# Single edits to a nanobody against a Verrucomicrobium acyl-CoA thioesterase

The target is an acyl-CoA thioesterase from Verrucomicrobium.

Target sequence: MTAGRIFTKHFVVRPQDLNHAGTAFGGTMMAHADELAFIAATLTYPGCTFVTKVFREFNFIHGAVEGDIVQIEAEVLQKGRSSVRVGVKASHAITHRELFQTEAVLVNARGGKSVTIPEGEGSSNPK

Starting nanobody, numbered sequentially rather than by an antibody scheme: QVQLVESGGGLVQAGGSLRLSCAASGRTFSIFIMGWFRQAPGKERDIVAAIVPEFDYIYYADSVKGRFTISRDNAKNTVYLQMNSLKPEDTAVYYCNANVKDLVTGLFENSWGQGTQVTVSS

Co-folded model of the target and the binder:
Amino acid sequence: MTAGRIFTKHFVVRPQDLNHAGTAFGGTMMAHADELAFIAATLTYPGCTFVTKVFREFNFIHGAVEGDIVQIEAEVLQKGRSSVRVGVKASHAITHRELFQTEAVLVNARGGKSVTIPEGEGSSNPK
Amino acid sequence: QVQLVESGGGLVQAGGSLRLSCAASGRTFSIFIMGWFRQAPGKERDIVAAIVPEFDYIYYADSVKGRFTISRDNAKNTVYLQMNSLKPEDTAVYYCNANVKDLVTGLFENSWGQGTQVTVSS
């Protein structure tokens, strides 16, 4: 079971992160999600060089406002032949109100081509 | 390709301390992620700690939180692992791994060091 390791980060919503409605831009939230998904994949499969292929579904549930502390959590949900799916969700650090949820698909790539993820990576034996 | 050289391993009594170093060298690159992994005899290689300088992010495995500290010297392209309050279960080969951006090609590369033995005696 590759699940069970949760990668966590926090960030504070700043004025430059806000849209016209006074909530954090969706693009800013997606950038944080992509960052942590990349970290989760890379630290789970350290012999790989991941690139993000797609976010399957990005559900914005509640907005975050200036000064909110956002907790983002990422977990590798599934390993494919050359890809991993990473679940990412964010909540308000104090109230635990859910802010967004998504899944990212990252591909192990070298020289622009997908590469098989070695069997047994992610806490497994060395290559 | 980027070369990683670990140092600082050795034999130490339980409760003691060691400081590992991982120096990165090679052609023009920037370090995106550097981390320490360990493999005990008969066990899987597992993450210990990692640093992601651009995102100001540090990860520690639960088993080492409060005892180990990862740090970086930007001027030397070197990452350190200060290991305090060492226990026999910390005995392993410690490997440095780096995910770097090649500044000529713009592509990410991943490299492993050769490993350094840490042995904690009771």

All structures and outcomes here are computed predictions, and none has been tested experimentally.

## A50L

The first mutant carries A50L in CDR2, where the binder's alanine rests against target L43. It is expected to be a far weaker binder than the parent, meaning the best design so far, and is dropped. No reliable binding pose emerges, possibly because the space beside L43 fits a methyl group but not a leucine.

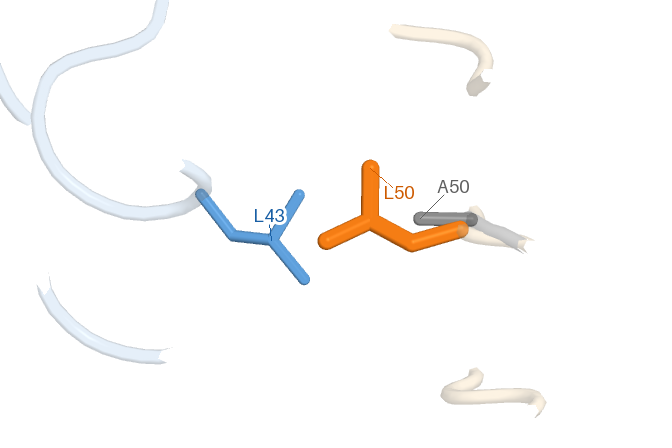
A50L laid onto the parent's pose, with the old side chain in gray, the new one in orange and target L43 in blue. Each close-up shows one of several predicted models, with close polar atoms joined by dashes; the text follows the consensus of the predictions, so the two can differ.

## N99T

In CDR3, N99T replaces an asparagine that grazes target F38, T42, C48 and T49. A large loss of affinity is expected, and N99 stays. The mutant cannot be placed with confidence; threonine branches close to the backbone and may fit this site poorly.

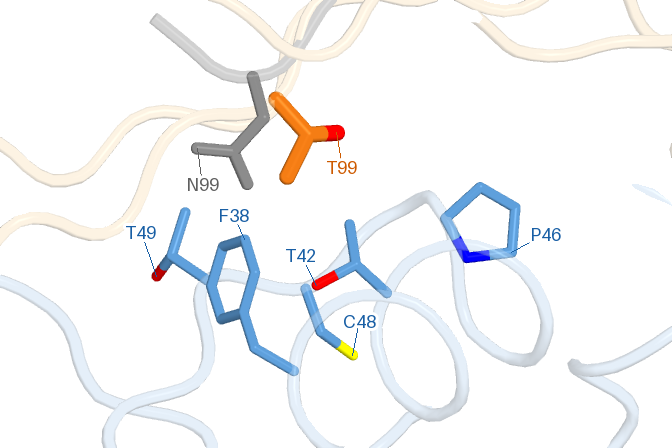
N99T laid onto the parent's pose, with target F38, T42, P46, C48 and T49.

## E109D

E109D shortens a CDR3 glutamate that only brushes target T49. The edit is expected to enhance affinity, and this mutant becomes the parent. D109 makes no lasting target contact, while target F38 gains binder F55 as a partner and loses binder F32. Any benefit is therefore probably indirect.

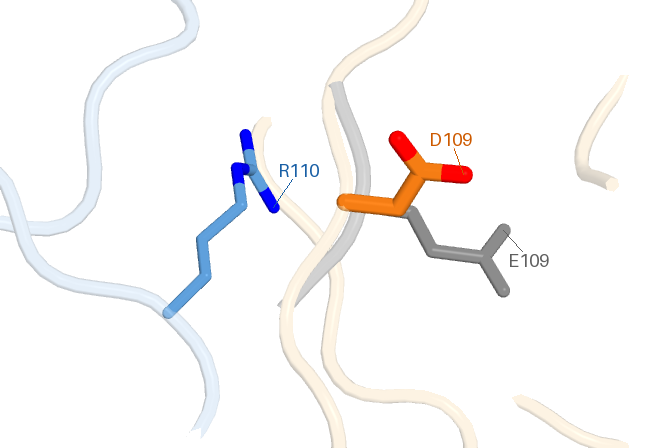
E109D near target R110, with the old binder laid onto the new pose.

## I58T

I58T puts a smaller, polar side chain at a CDR2 position with no persistent target contact. The mutant is expected to be a much weaker binder and is discarded. Its pose is uncertain, and contacts do not explain the loss. I58 may help position its neighbors Y57 and Y59, which both meet the target.

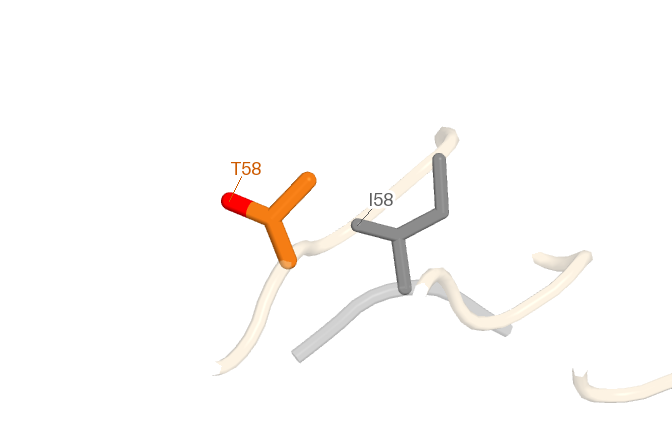
I58T, with no target residue close enough to be drawn.

## N110S

N110S trims a CDR3 asparagine that, in this parent, lies against target G47. Affinity is expected to stay about the same, so the parent is retained. S110 keeps that contact and hydrogen-bonds to the backbone of target P46. Binder D109 also gains a salt bridge to target R110, but binder F55 loses target F38, and these changes may cancel out.

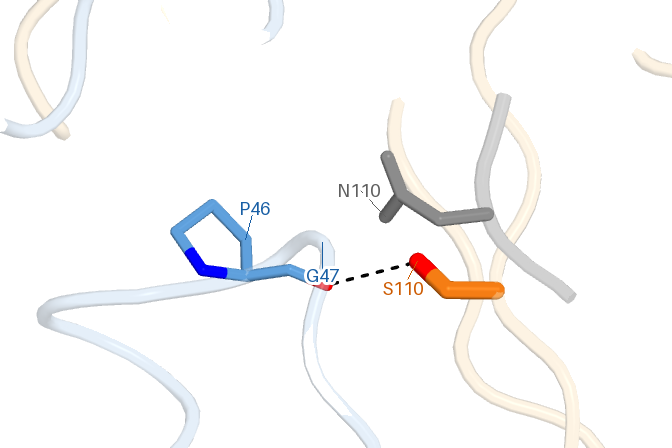
N110S beside target P46 and G47.

## L107V

The CDR3 edit L107V shortens a leucine that has no consistent target partner in the parent. Little change in affinity is expected, and the edit is not kept. V107 likewise has no regular partner, and a new contact between binder I33 and target L43 apparently adds little.

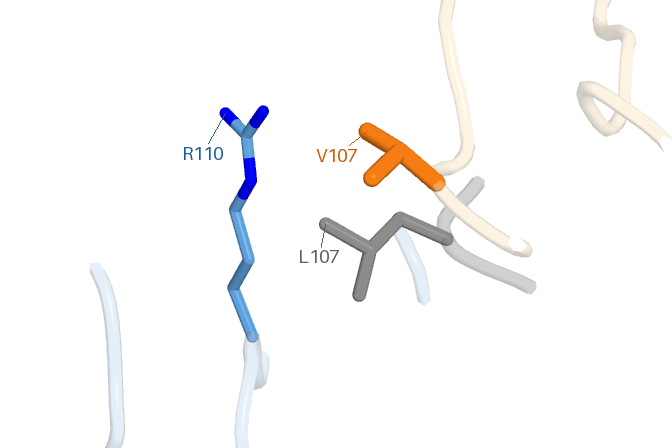
L107V near target R110.

## T28N

T28N exchanges one polar residue for another in CDR1, where the threonine makes no sustained target contact. This mutant is expected to be a stronger binder and becomes the parent, carrying E109D with it. N28 also stays off the target. Elsewhere, binder V52 gains target L43 and binder N99 gains target P46, while binder I33 loses target T42. The edit may alter how the nanobody settles, though its own contacts offer no explanation.

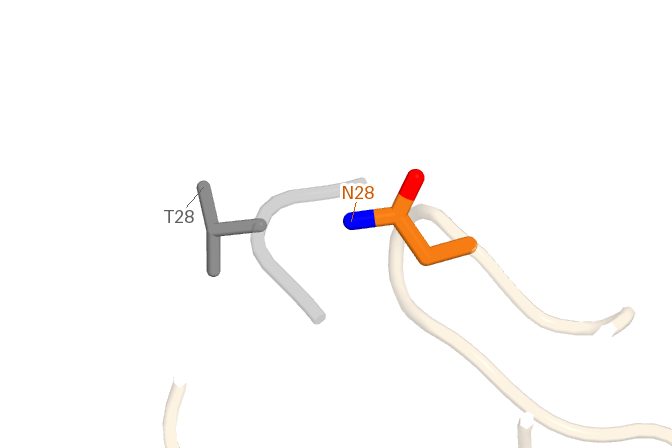
T28N, with the old binder laid onto the new pose and no target residue near enough to be drawn.

## F108R

F108R puts a positive charge in place of a CDR3 ring that lies against target F38 and T49; the residue's backbone also hydrogen-bonds to T49. The mutant is expected to bind about as well as the parent, which stands. R108 keeps the backbone bond and adds another to target R110, but the ring's packing is gone and binder N99 loses target P46. The polar gain may offset the lost packing.

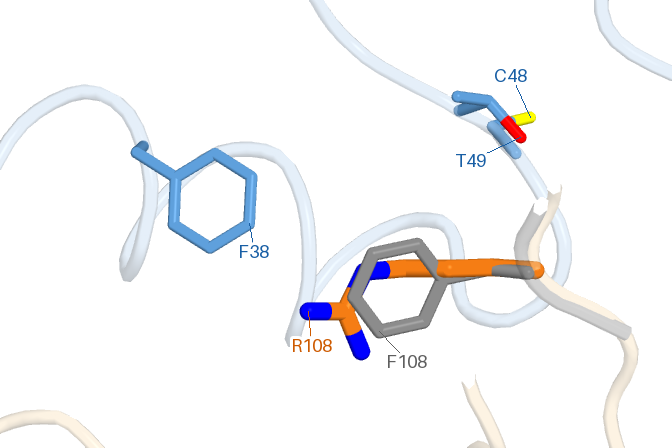
F108R with target F38, C48 and T49.

## F55V

In CDR2, F55V replaces a ring that sits against E35, F38 and I39 on a target helix. The edit is expected to reduce affinity sharply and is dropped. No dependable pose is found. Valine is hydrophobic but may be too short to span this patch.

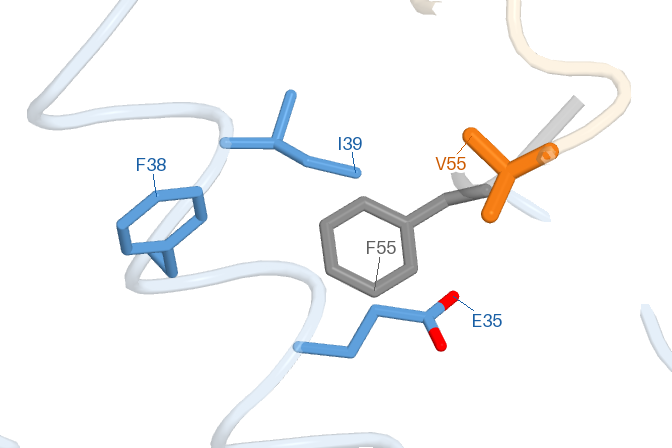
F55V laid onto the parent's pose, with target E35, F38 and I39.

## N110L

N110L swaps the asparagine touching target G47 for a nonpolar residue of similar size. A much weaker binder is expected, so the parent is unchanged. The mutant has no well-defined placement. Since serine is tolerated, this position beside the target loop may need a polar side chain.

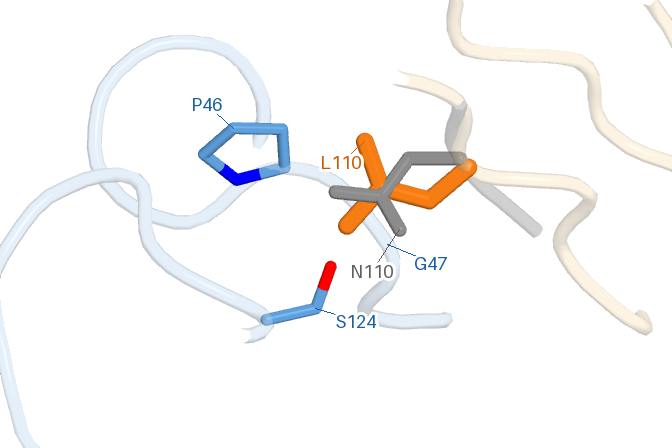
N110L laid onto the parent's pose, with target P46, G47 and S124.

## F55Y

F55Y adds a hydroxyl to the binder ring that contacts target E35, F38 and I39. Affinity is expected to fall steeply, and F55 stays. Without a trustworthy pose the cause is unclear, but the hydroxyl may crowd the helix or be buried without a hydrogen-bond partner.

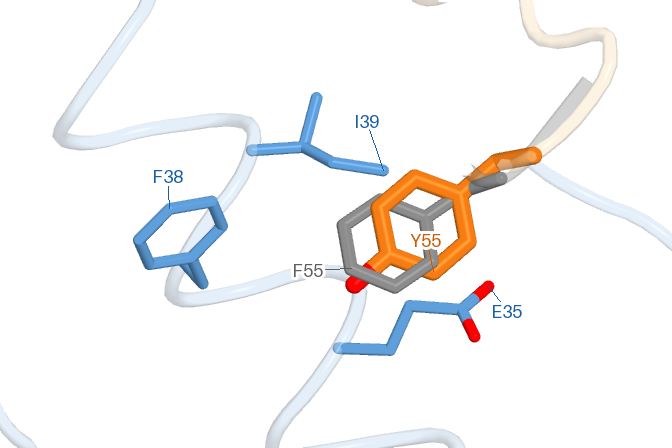
F55Y overlaid on the parent's pose, beside target E35, F38 and I39.

## F55G

F55G removes the whole side chain that meets target E35, F38 and I39. This edit is expected to reduce affinity greatly and is not carried forward. The binding pose is unresolved. Glycine probably both leaves the patch uncovered and loosens CDR2.

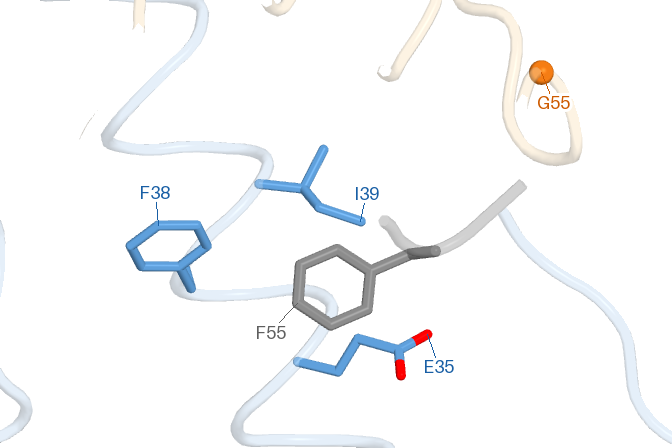
F55G placed on the parent's pose, facing target E35, F38 and I39.

## F55L

F55L substitutes a large aliphatic side chain for the ring against target E35, F38 and I39. The result is expected to be a far weaker binder, and the parent remains. The pose shifts, L55 only skims target K9 and I39, and binder N99 loses target P46. Together with the valine, tyrosine and glycine mutants, this suggests that the site needs phenylalanine's flat, wholly nonpolar ring.

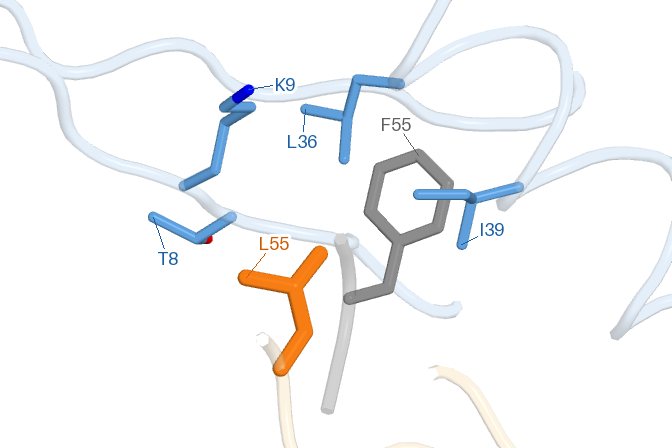
F55L with target T8, K9, L36 and I39, the old binder laid onto the new pose.

## N110S with T28N present

N110S is now made in the parent carrying both T28N and E109D, where N110 still rests on target G47. Here it is expected to enhance affinity, and the mutant becomes the parent. S110 lies against target P46, and binder N97 gains contact with the same proline. A closer fit around P46 may explain the gain, and the earlier neutral result suggests that it depends on the background.

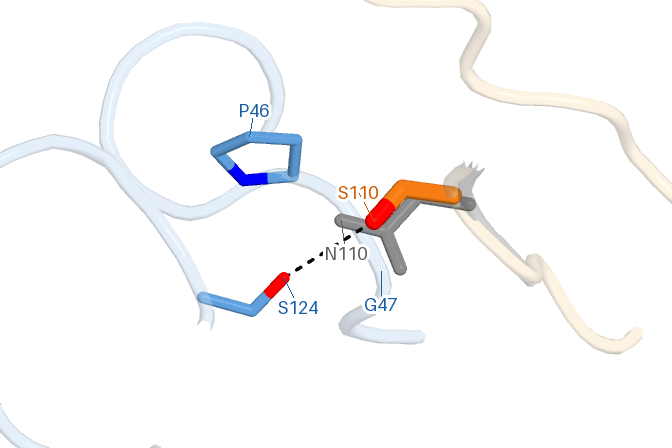
N110S with target P46, G47 and S124.

## N99Y

N99Y replaces a CDR3 asparagine that now contacts target P46 and hydrogen-bonds to the backbone of target G47. A large reduction in affinity is expected, and the edit is rejected. The mutant yields no credible pose. With threonine also disfavored, the site probably depends on asparagine's size and hydrogen-bonding geometry.

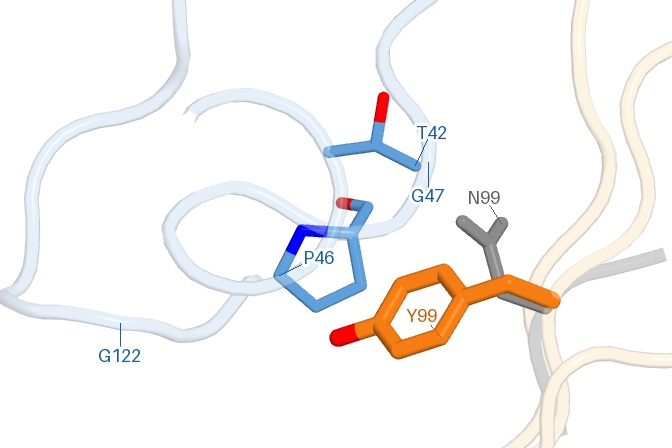
N99Y laid onto the parent's pose, with target T42, P46, G47 and G122.

## T28N, E109D and N110S together

The best design carries these three edits and is expected to be a far stronger binder than the starting nanobody. Its interface is predicted with confidence.

Final sequence: QVQLVESGGGLVQAGGSLRLSCAASGRNFSIFIMGWFRQAPGKERDIVAAIVPEFDYIYYADSVKGRFTISRDNAKNTVYLQMNSLKPEDTAVYYCNANVKDLVTGLFDSSWGQGTQVTVSS

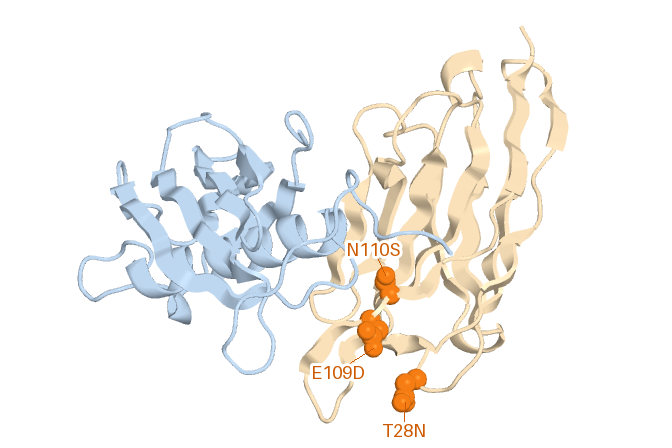
The whole final complex, with the target in pale blue, the binder in pale orange and the T28N, E109D and N110S side chains as orange spheres.

The predictions favor a binder that covers the target helix from E35 to L43 with aromatic and compact nonpolar side chains. Binder F55 meets target E35, F38 and I39, while binder Y57 covers target T8, K9, L36 and I39 and hydrogen-bonds to the T8 backbone. Binder I47, A50, V52 and Y59 surround target L43, and binder D46 forms a salt bridge with target R5.

On the following target loop, P46 is enclosed by binder F37 and W112 from the framework and by the small, polar N97, N99 and S110 of CDR3. Binder L107 and F108 both reach target T49. Position 108 tolerates arginine, which preserves its backbone hydrogen bond. N28 and D109 are favored despite lacking lasting target contacts.

The predictions favor keeping phenylalanine at binder position 55, alanine at 50 and asparagine at 99, with serine at 110 in this background. They argue against leucine at 50 or 110, threonine or tyrosine at 99, every tested replacement of F55, and threonine at 58, even though I58 makes no regular contact with the target.